Engineer: The target is the bacterial toxin RelG: MSCYSVEIASEAAKKIKKFDRETQHLIFSYINRNLRNCPDPRASGKALTGPLRGLWRYRIGDYRLLAEIRDGEMLIIAVDVGHRSQVYSRRK

The starting nanobody, numbered sequentially along its chain, is: QVQLQESGGGLVQPGGSLRLSCAASGSISSIFAMGWYRQAPGKQREQVATIYIGGILVYADSVKGRFTISRDNAKNTVYLQMNSLKPEDTAVYYCNADTYRRGRPAQESWGQGTQVTVSS

A model of the two together, with the target as the first chain:
């Protein structure tokens, strides 16, 4: 019954603020329902491999959210977010 | 519309602490995010800390670990606890609220700002 805290990394937050408000609301509603208020935040995600090993990917409509999960702190950090065609770019 | 009333700024020595408050009134049911921005002379306004619906948090890298944002839903008030203050934290701090209603243009509200000065 532990709930994770969720923080958004500053660079991901800057990207989110550029989306229209409906998209922002969609992203935050997803995080609240599926990461904070879920017994297993990994259940709706997929562990990434290769250069992005250690991160988890979530599908939010046409958007993708990349997150780091720190179980010792019960903390999830959203490190990147973007349209599915852009979120796996070389920059992190 | 949403009206924002800030308080709690002032002068403090390096290493000290301050707590800012921002009370929201008016059309508060549509508030999507509340938080704090700051602007130092000659610099662009930057996000300091924001609390979104559901309690999801954003902090600027420069304040993480030293500042804590929190919300009292009963009072519609957001607090910024600022610890281990440094001279570079000197700025005017602005409360900000962002609203969301489906099918409506986004609206932002800003407080008038409160000065925080960290100096010996």
């Amino acid at each position: 019954m532990s709930c994770y805290s969720v923080e958004i990394a500053s660079e991901a937050a800057k990207k989110i603020k550029k989306f229209d408000r409906e998209t922002q609301h969609l992203i935050f509603s997803y995080i609240n329902r599926n990461l904070r208020n879920c017994p297993d935040p990994r259940a709706s995600g997929k562990a990434l491999t290769g250069p992005l090993r250690g991160l988890w990917r979530y599908r939010i409509g046409d958007y993708r959210l990349l997150a780091e999960i720190r179980d010792g702190e019960m903390l999830i950090i959203a490190v990147d977010v973007g349209h599915r065609s852009q979120v796996y770019s070389r920059r992190k | 519309q949403v009206q924002l009333q800030e308080s709690g700024g002032g002068l403090v020595q390096p290493g000290g602490s301050l707590r800012l408050s921002c009370a929201a009134s008016g059309s508060i049911s549509s508030i999507f995010a509340m938080g704090w921005y700051r602007q130092a002379p000659g610099k662009q306004r930057e996000q300091v800390a924001t609390i979104y619906i559901g309690g999801i948090l954003v902090y600027a890298d420069s304040v993480k670990g030293r500042f804590t944002i929190s919300r009292d839903n009963a009072k519609n008030t957001v607090y910024l606890q600022m610890n281990s203050l440094k001279p570079e934290d000197t700025a005017v701090y602005y409360c900000n609220a962002d609203t969301y209603r489906r099918g409506r243009p986004a609206q932002e509200s800003w407080g008038q700002g409160t000065q925080v000065t960290v100096s010996s």

Analyst: All structures and outcomes here are computed, and none has been checked by experiment.

Engineer: What does V58Q do in the binder's CDR2?

Analyst: It is predicted to be helpful, and this variant becomes the parent sequence. Glutamine keeps valine's contacts with target I8 and A13, while its amide adds a hydrogen bond to S10. Elsewhere, binder I53 and Y59 gain backbone hydrogen bonds to target N32 and S10, and binder E108 pairs with target K17, although Y59 loses touch with target E7.

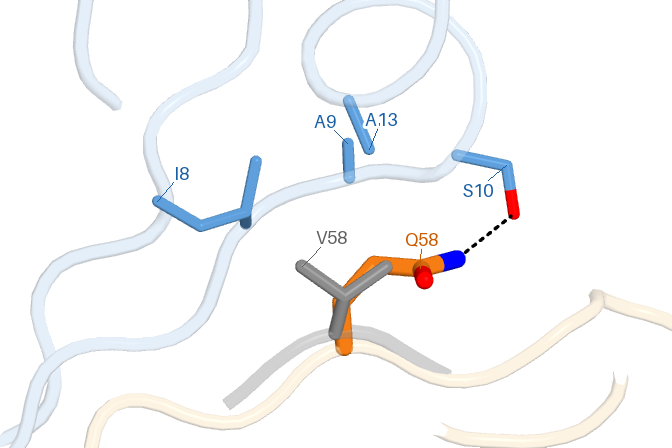
V58Q beside target I8, S10 and A13, with the old side chain gray, the new one orange and target residues blue. Each close-up shows one of several predicted models, with close polar atoms joined by dashes; the text counts only contacts that most of the models share.

Engineer: And G54R, in the same loop?

Analyst: That is predicted to be very harmful. Glycine's backbone hydrogen-bonds to target R36, whereas the arginine variant has no reliable placement. The site may need glycine's small size or backbone freedom.

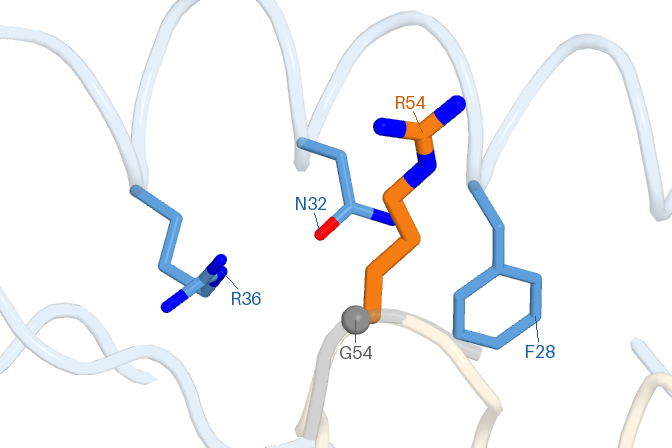
G54R superimposed on the parent complex, near target F28, N32 and R36.

Engineer: How does F32Y fare in CDR1?

Analyst: The substitution is predicted to be harmful. Phenylalanine rests against target Q24 and F28; tyrosine keeps F28 and hydrogen-bonds to Q24. The contacts alone do not explain the decline.

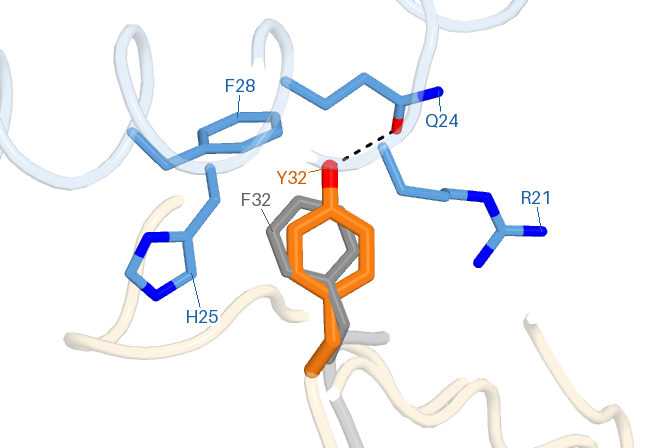
F32Y with target R21, Q24, H25 and F28.

Engineer: What about Y100D in CDR3?

Analyst: This one is predicted to be helpful and joins the parent sequence. Tyrosine lies against target R21, E22 and H25. Aspartate instead forms a salt bridge with R21 and a hydrogen bond to H25, so matching charge seems to matter more than bulk. Binder I56 also gains contact with target N32, while binder D98 loses a salt bridge to target K17.

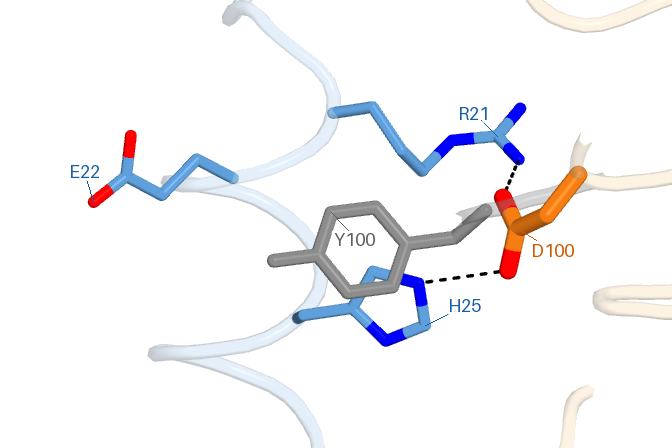
Y100D with target R21, E22 and H25.

Engineer: What happens with G54L?

Analyst: Leucine is predicted to be very harmful. It retains the backbone bond to target R36 and reaches F28 and N32, and binder Y37 gains a hydrogen bond to target K17. But binder I53 and I56 both lose their hold on N32, suggesting that a large side chain unsettles the loop.

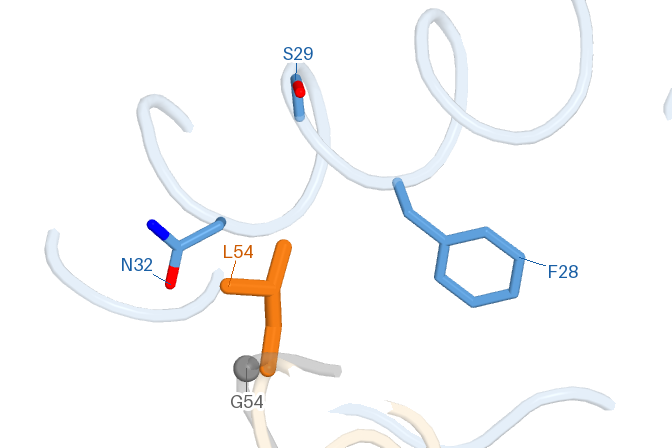
G54L with target F28, S29 and N32.

Engineer: And F32S?

Analyst: The prediction is that it is very harmful. In the current parent sequence, phenylalanine spans target R21, Q24, H25 and F28. Serine makes no lasting contact, probably being too short to cover that helical surface.

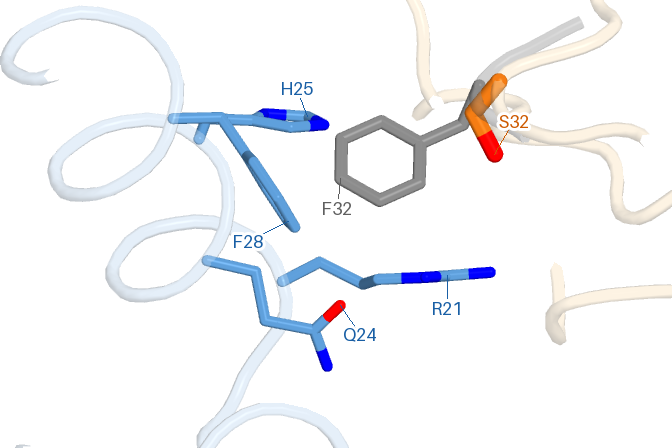
F32S with target R21, Q24, H25 and F28.

Engineer: How does D100V compare?

Analyst: It is predicted to be harmful. Valine touches target R21 but cannot supply aspartate's salt bridge or its hydrogen bond to H25. Binder A106 picks up contact with R21, while binder F32 loses both R21 and H25.

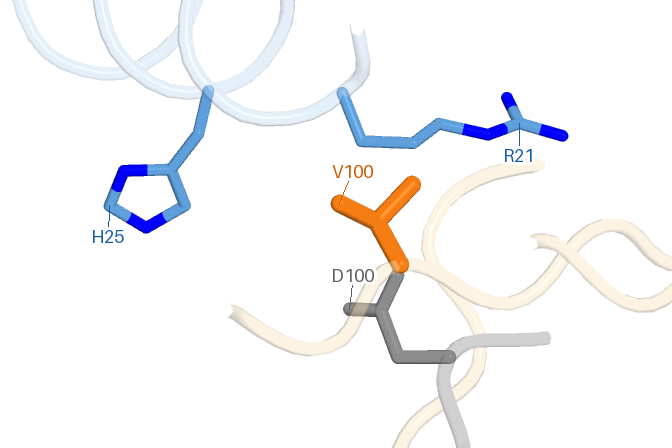
D100V with target R21 and H25.

Engineer: What does L57P do in CDR2?

Analyst: Proline is predicted to be helpful, so the parent sequence now carries V58Q+Y100D+L57P. Leucine's backbone pairs with that of target strand residues V6 and I8. Proline, lacking an amide hydrogen, keeps only the I8 bond, but it also rests against E7. Binder Q58 gains packing with target S10, and binder I56 loses target N32. The ring may hold the backbone in a shape that suits the strand.

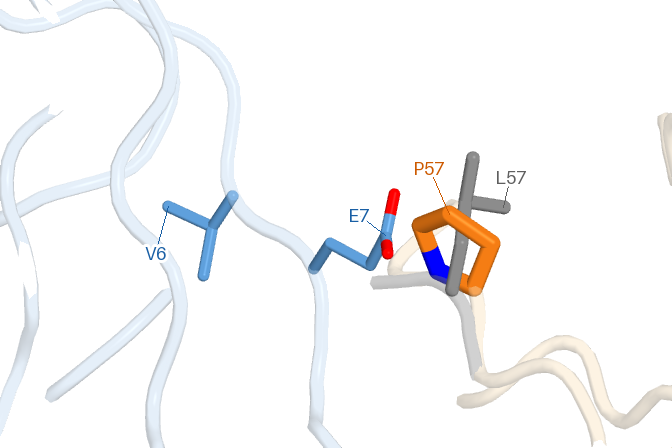
L57P with target V6 and E7.

Engineer: And D100R?

Analyst: Reversing the charge is predicted to be very harmful. The binder adopts a different pose, with arginine against target E7 in place of aspartate's bonds to R21 and H25. Repulsion from R21 is a plausible cause.

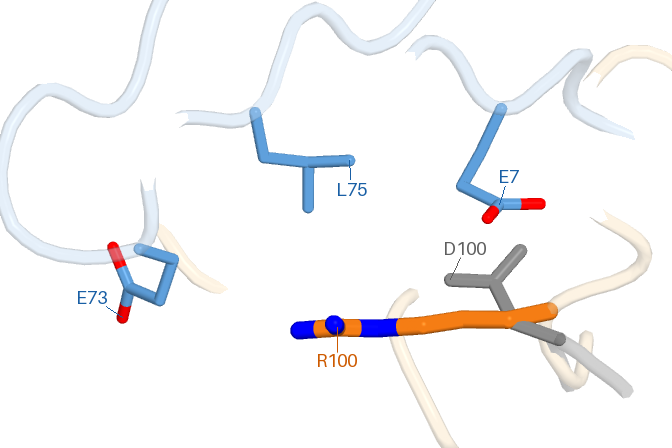
D100R with the binders superimposed, near target E7, E73 and L75.

Engineer: What comes of Y52R in CDR2?

Analyst: This variant is predicted to be very harmful. Tyrosine lies against target F28, and with arginine no dependable complex emerges. A flexible, charged chain is probably a poor partner for that ring.

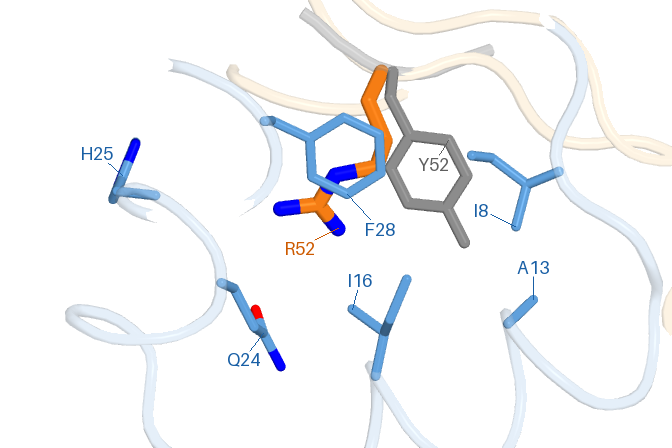
Y52R superimposed on the parent complex, near target I8, A13, Q24 and F28.

Engineer: How about E108G in CDR3?

Analyst: It too is predicted to be very harmful. Glutamate forms a salt bridge with target K17; glycine has no persistent contact, and the pose changes. The charge pair may help orient the binder, though glycine could also loosen the loop.

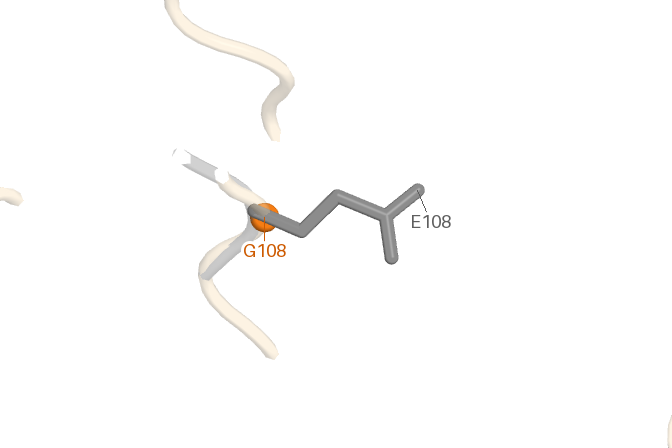
E108G with the binders superimposed and no target residue close enough to draw.

Engineer: And I56R in CDR2?

Analyst: Arginine here is predicted to be very harmful, leaving no trustworthy pose. Isoleucine nestles among target V6, I8, F28, I31 and R36. That mostly hydrophobic site is likely to resist a buried charge.

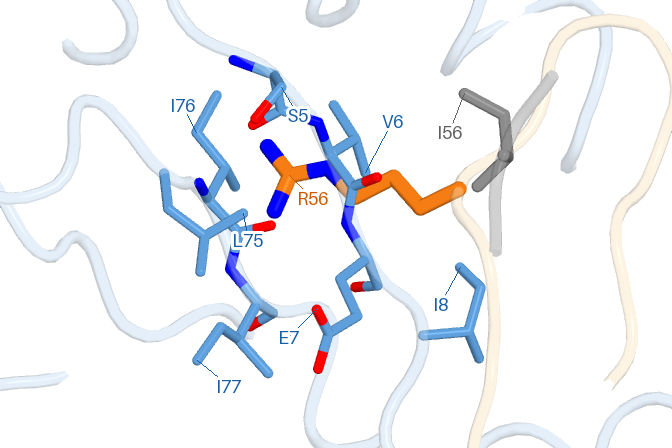
I56R superimposed on the parent complex, near target V6, E7, I8 and I77.

Engineer: What does I53M do nearby?

Analyst: It is predicted to be harmless, with no clear gain, so the parent sequence stays. Methionine preserves the hydrogen bond to target N32 and adds contact with F28. That bond comes from the backbone, which may explain the tolerance.

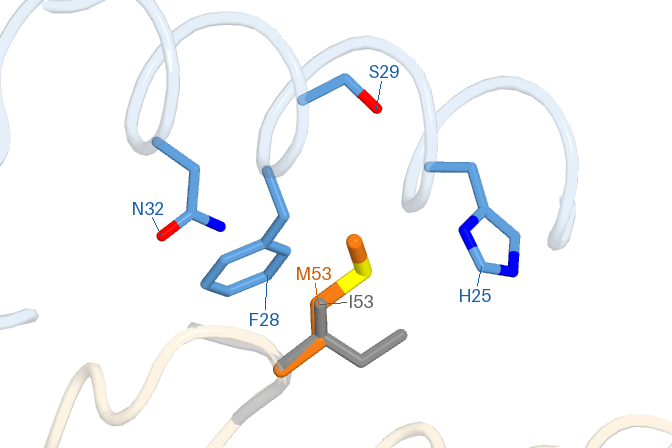
I53M with target H25, F28, S29 and N32.

Engineer: And A106S in CDR3?

Analyst: Serine is predicted to be harmless but no improvement, and is not kept. Both residues only graze target R21, so the hydroxyl seems to have little to do.

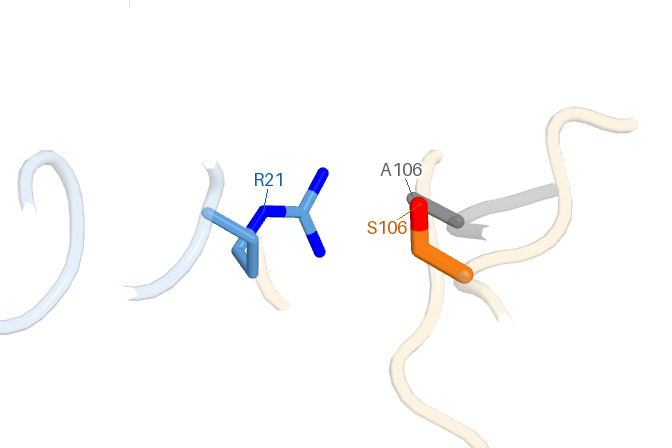
A106S with target R21.

Engineer: How does D100G fare?

Analyst: Removing the side chain is predicted to be harmful. Glycine merely brushes target R21 and H25, without the salt bridge or hydrogen bond. This suggests that aspartate contributes through its own bonds, beyond relieving tyrosine's bulk.

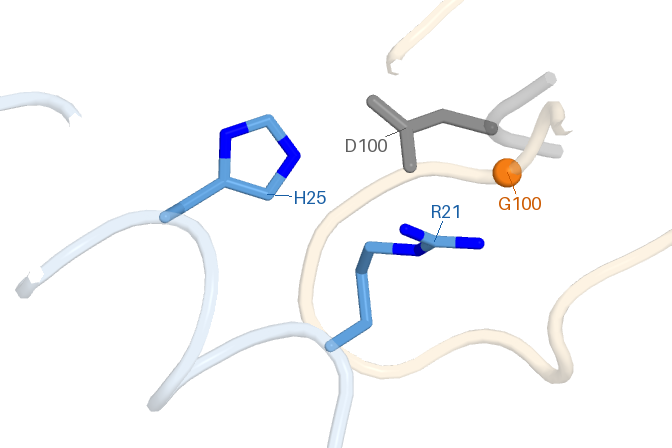
D100G with target R21 and H25.

Engineer: What about Y52N?

Analyst: The substitution is predicted to be very harmful, and the binder finds no convincing placement. Small, polar asparagine probably cannot replace the broad surface that tyrosine offers target F28.

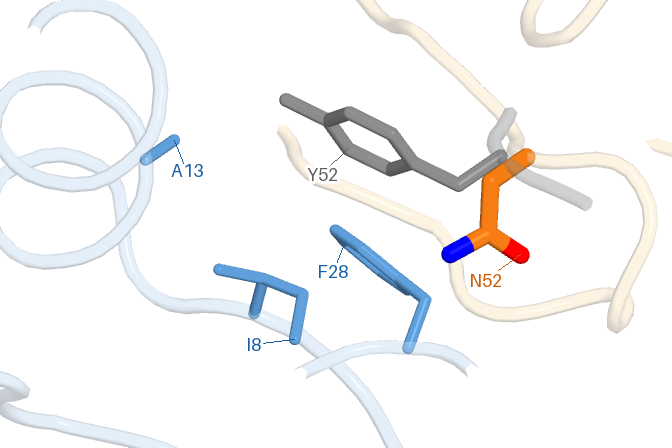
Y52N superimposed on the parent complex, near target I8, A13 and F28.

Engineer: And Y52H?

Analyst: Histidine is also predicted to be very harmful. It still meets target F28, but binder I53 loses its bond to target N32, binder Y59 its contact with target E7, and binder D61 its bond to target S10. Tyrosine's larger ring may help seat the whole loop.

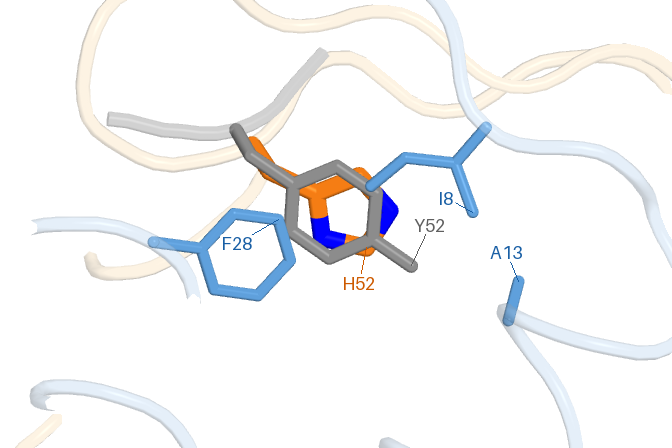
Y52H with target I8, A13 and F28.

Engineer: What happens with F32D?

Analyst: It is predicted to be very harmful, with no credible pose. Although target R21 is close, an acid apparently cannot stand in for the ring that covers R21, Q24, H25 and F28.

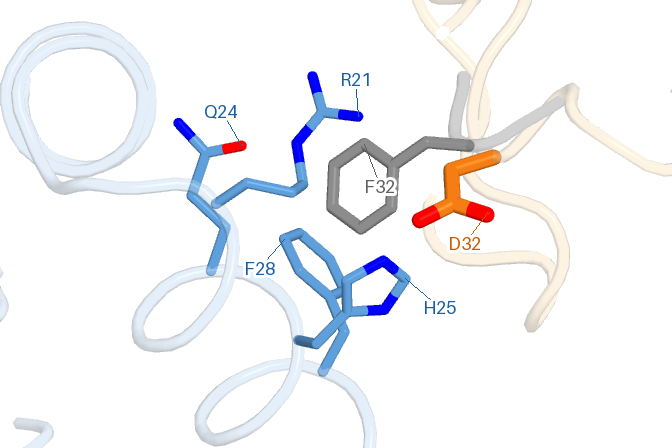
F32D superimposed on the parent complex, near target R21, Q24, H25 and F28.

Engineer: And Y59H in CDR2?

Analyst: This is predicted to be harmless, without an advantage, so tyrosine stays. Histidine keeps the backbone bond to target S10 but loses contact with E7, and binder D100 loses some packing with target R21. Those contacts appear dispensable.

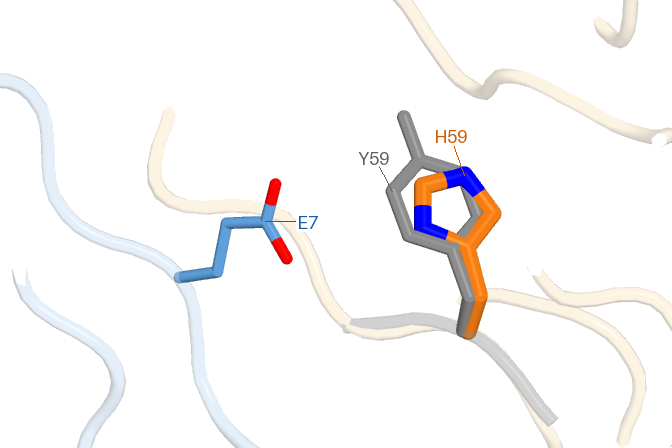
Y59H with target E7.

Engineer: Which design is best overall?

Analyst: The one with L57P+V58Q+Y100D, whose interface is confidently modelled and predicted to be far better than the start: QVQLQESGGGLVQPGGSLRLSCAASGSISSIFAMGWYRQAPGKQREQVATIYIGGIPQYADSVKGRFTISRDNAKNTVYLQMNSLKPEDTAVYYCNADTDRRGRPAQESWGQGTQVTVSS

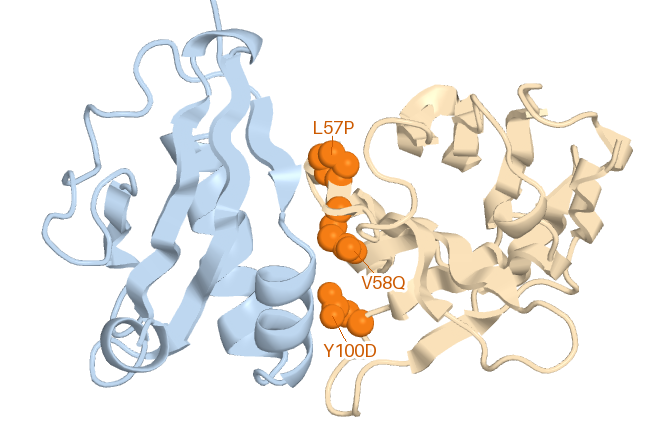
The final complex, with the target pale blue, the binder pale orange and the side chains that differ from the start as orange spheres.

Engineer: What does this target want from a binder?

Analyst: The predictions favor a hydrophobic center, with binder F32, Y52 and I56 around target F28, and I56 also reaching V6, I8 and I31. Along the target's strand and adjoining helix, they favor binder P57 backbone-bonded to I8 and Q58 hydrogen-bonded to S10. Binder G54 sits by target R36.

They also favor acids facing the target's basic helix: binder D98 and D100 at R21, and E108 at K17. In the framework, binder D61 bonds to target S10 and binder K64 pairs with target E7, though it sits near the like-charged R70; neither position is varied here.

Binder positions 53, 59 and 106 tolerate the substitutions tried. The predictions argue against bulk at 54, smaller or charged replacements at 32 and 52, even an added hydroxyl at 32, arginine at 56, and giving up the acid at 100 or 108.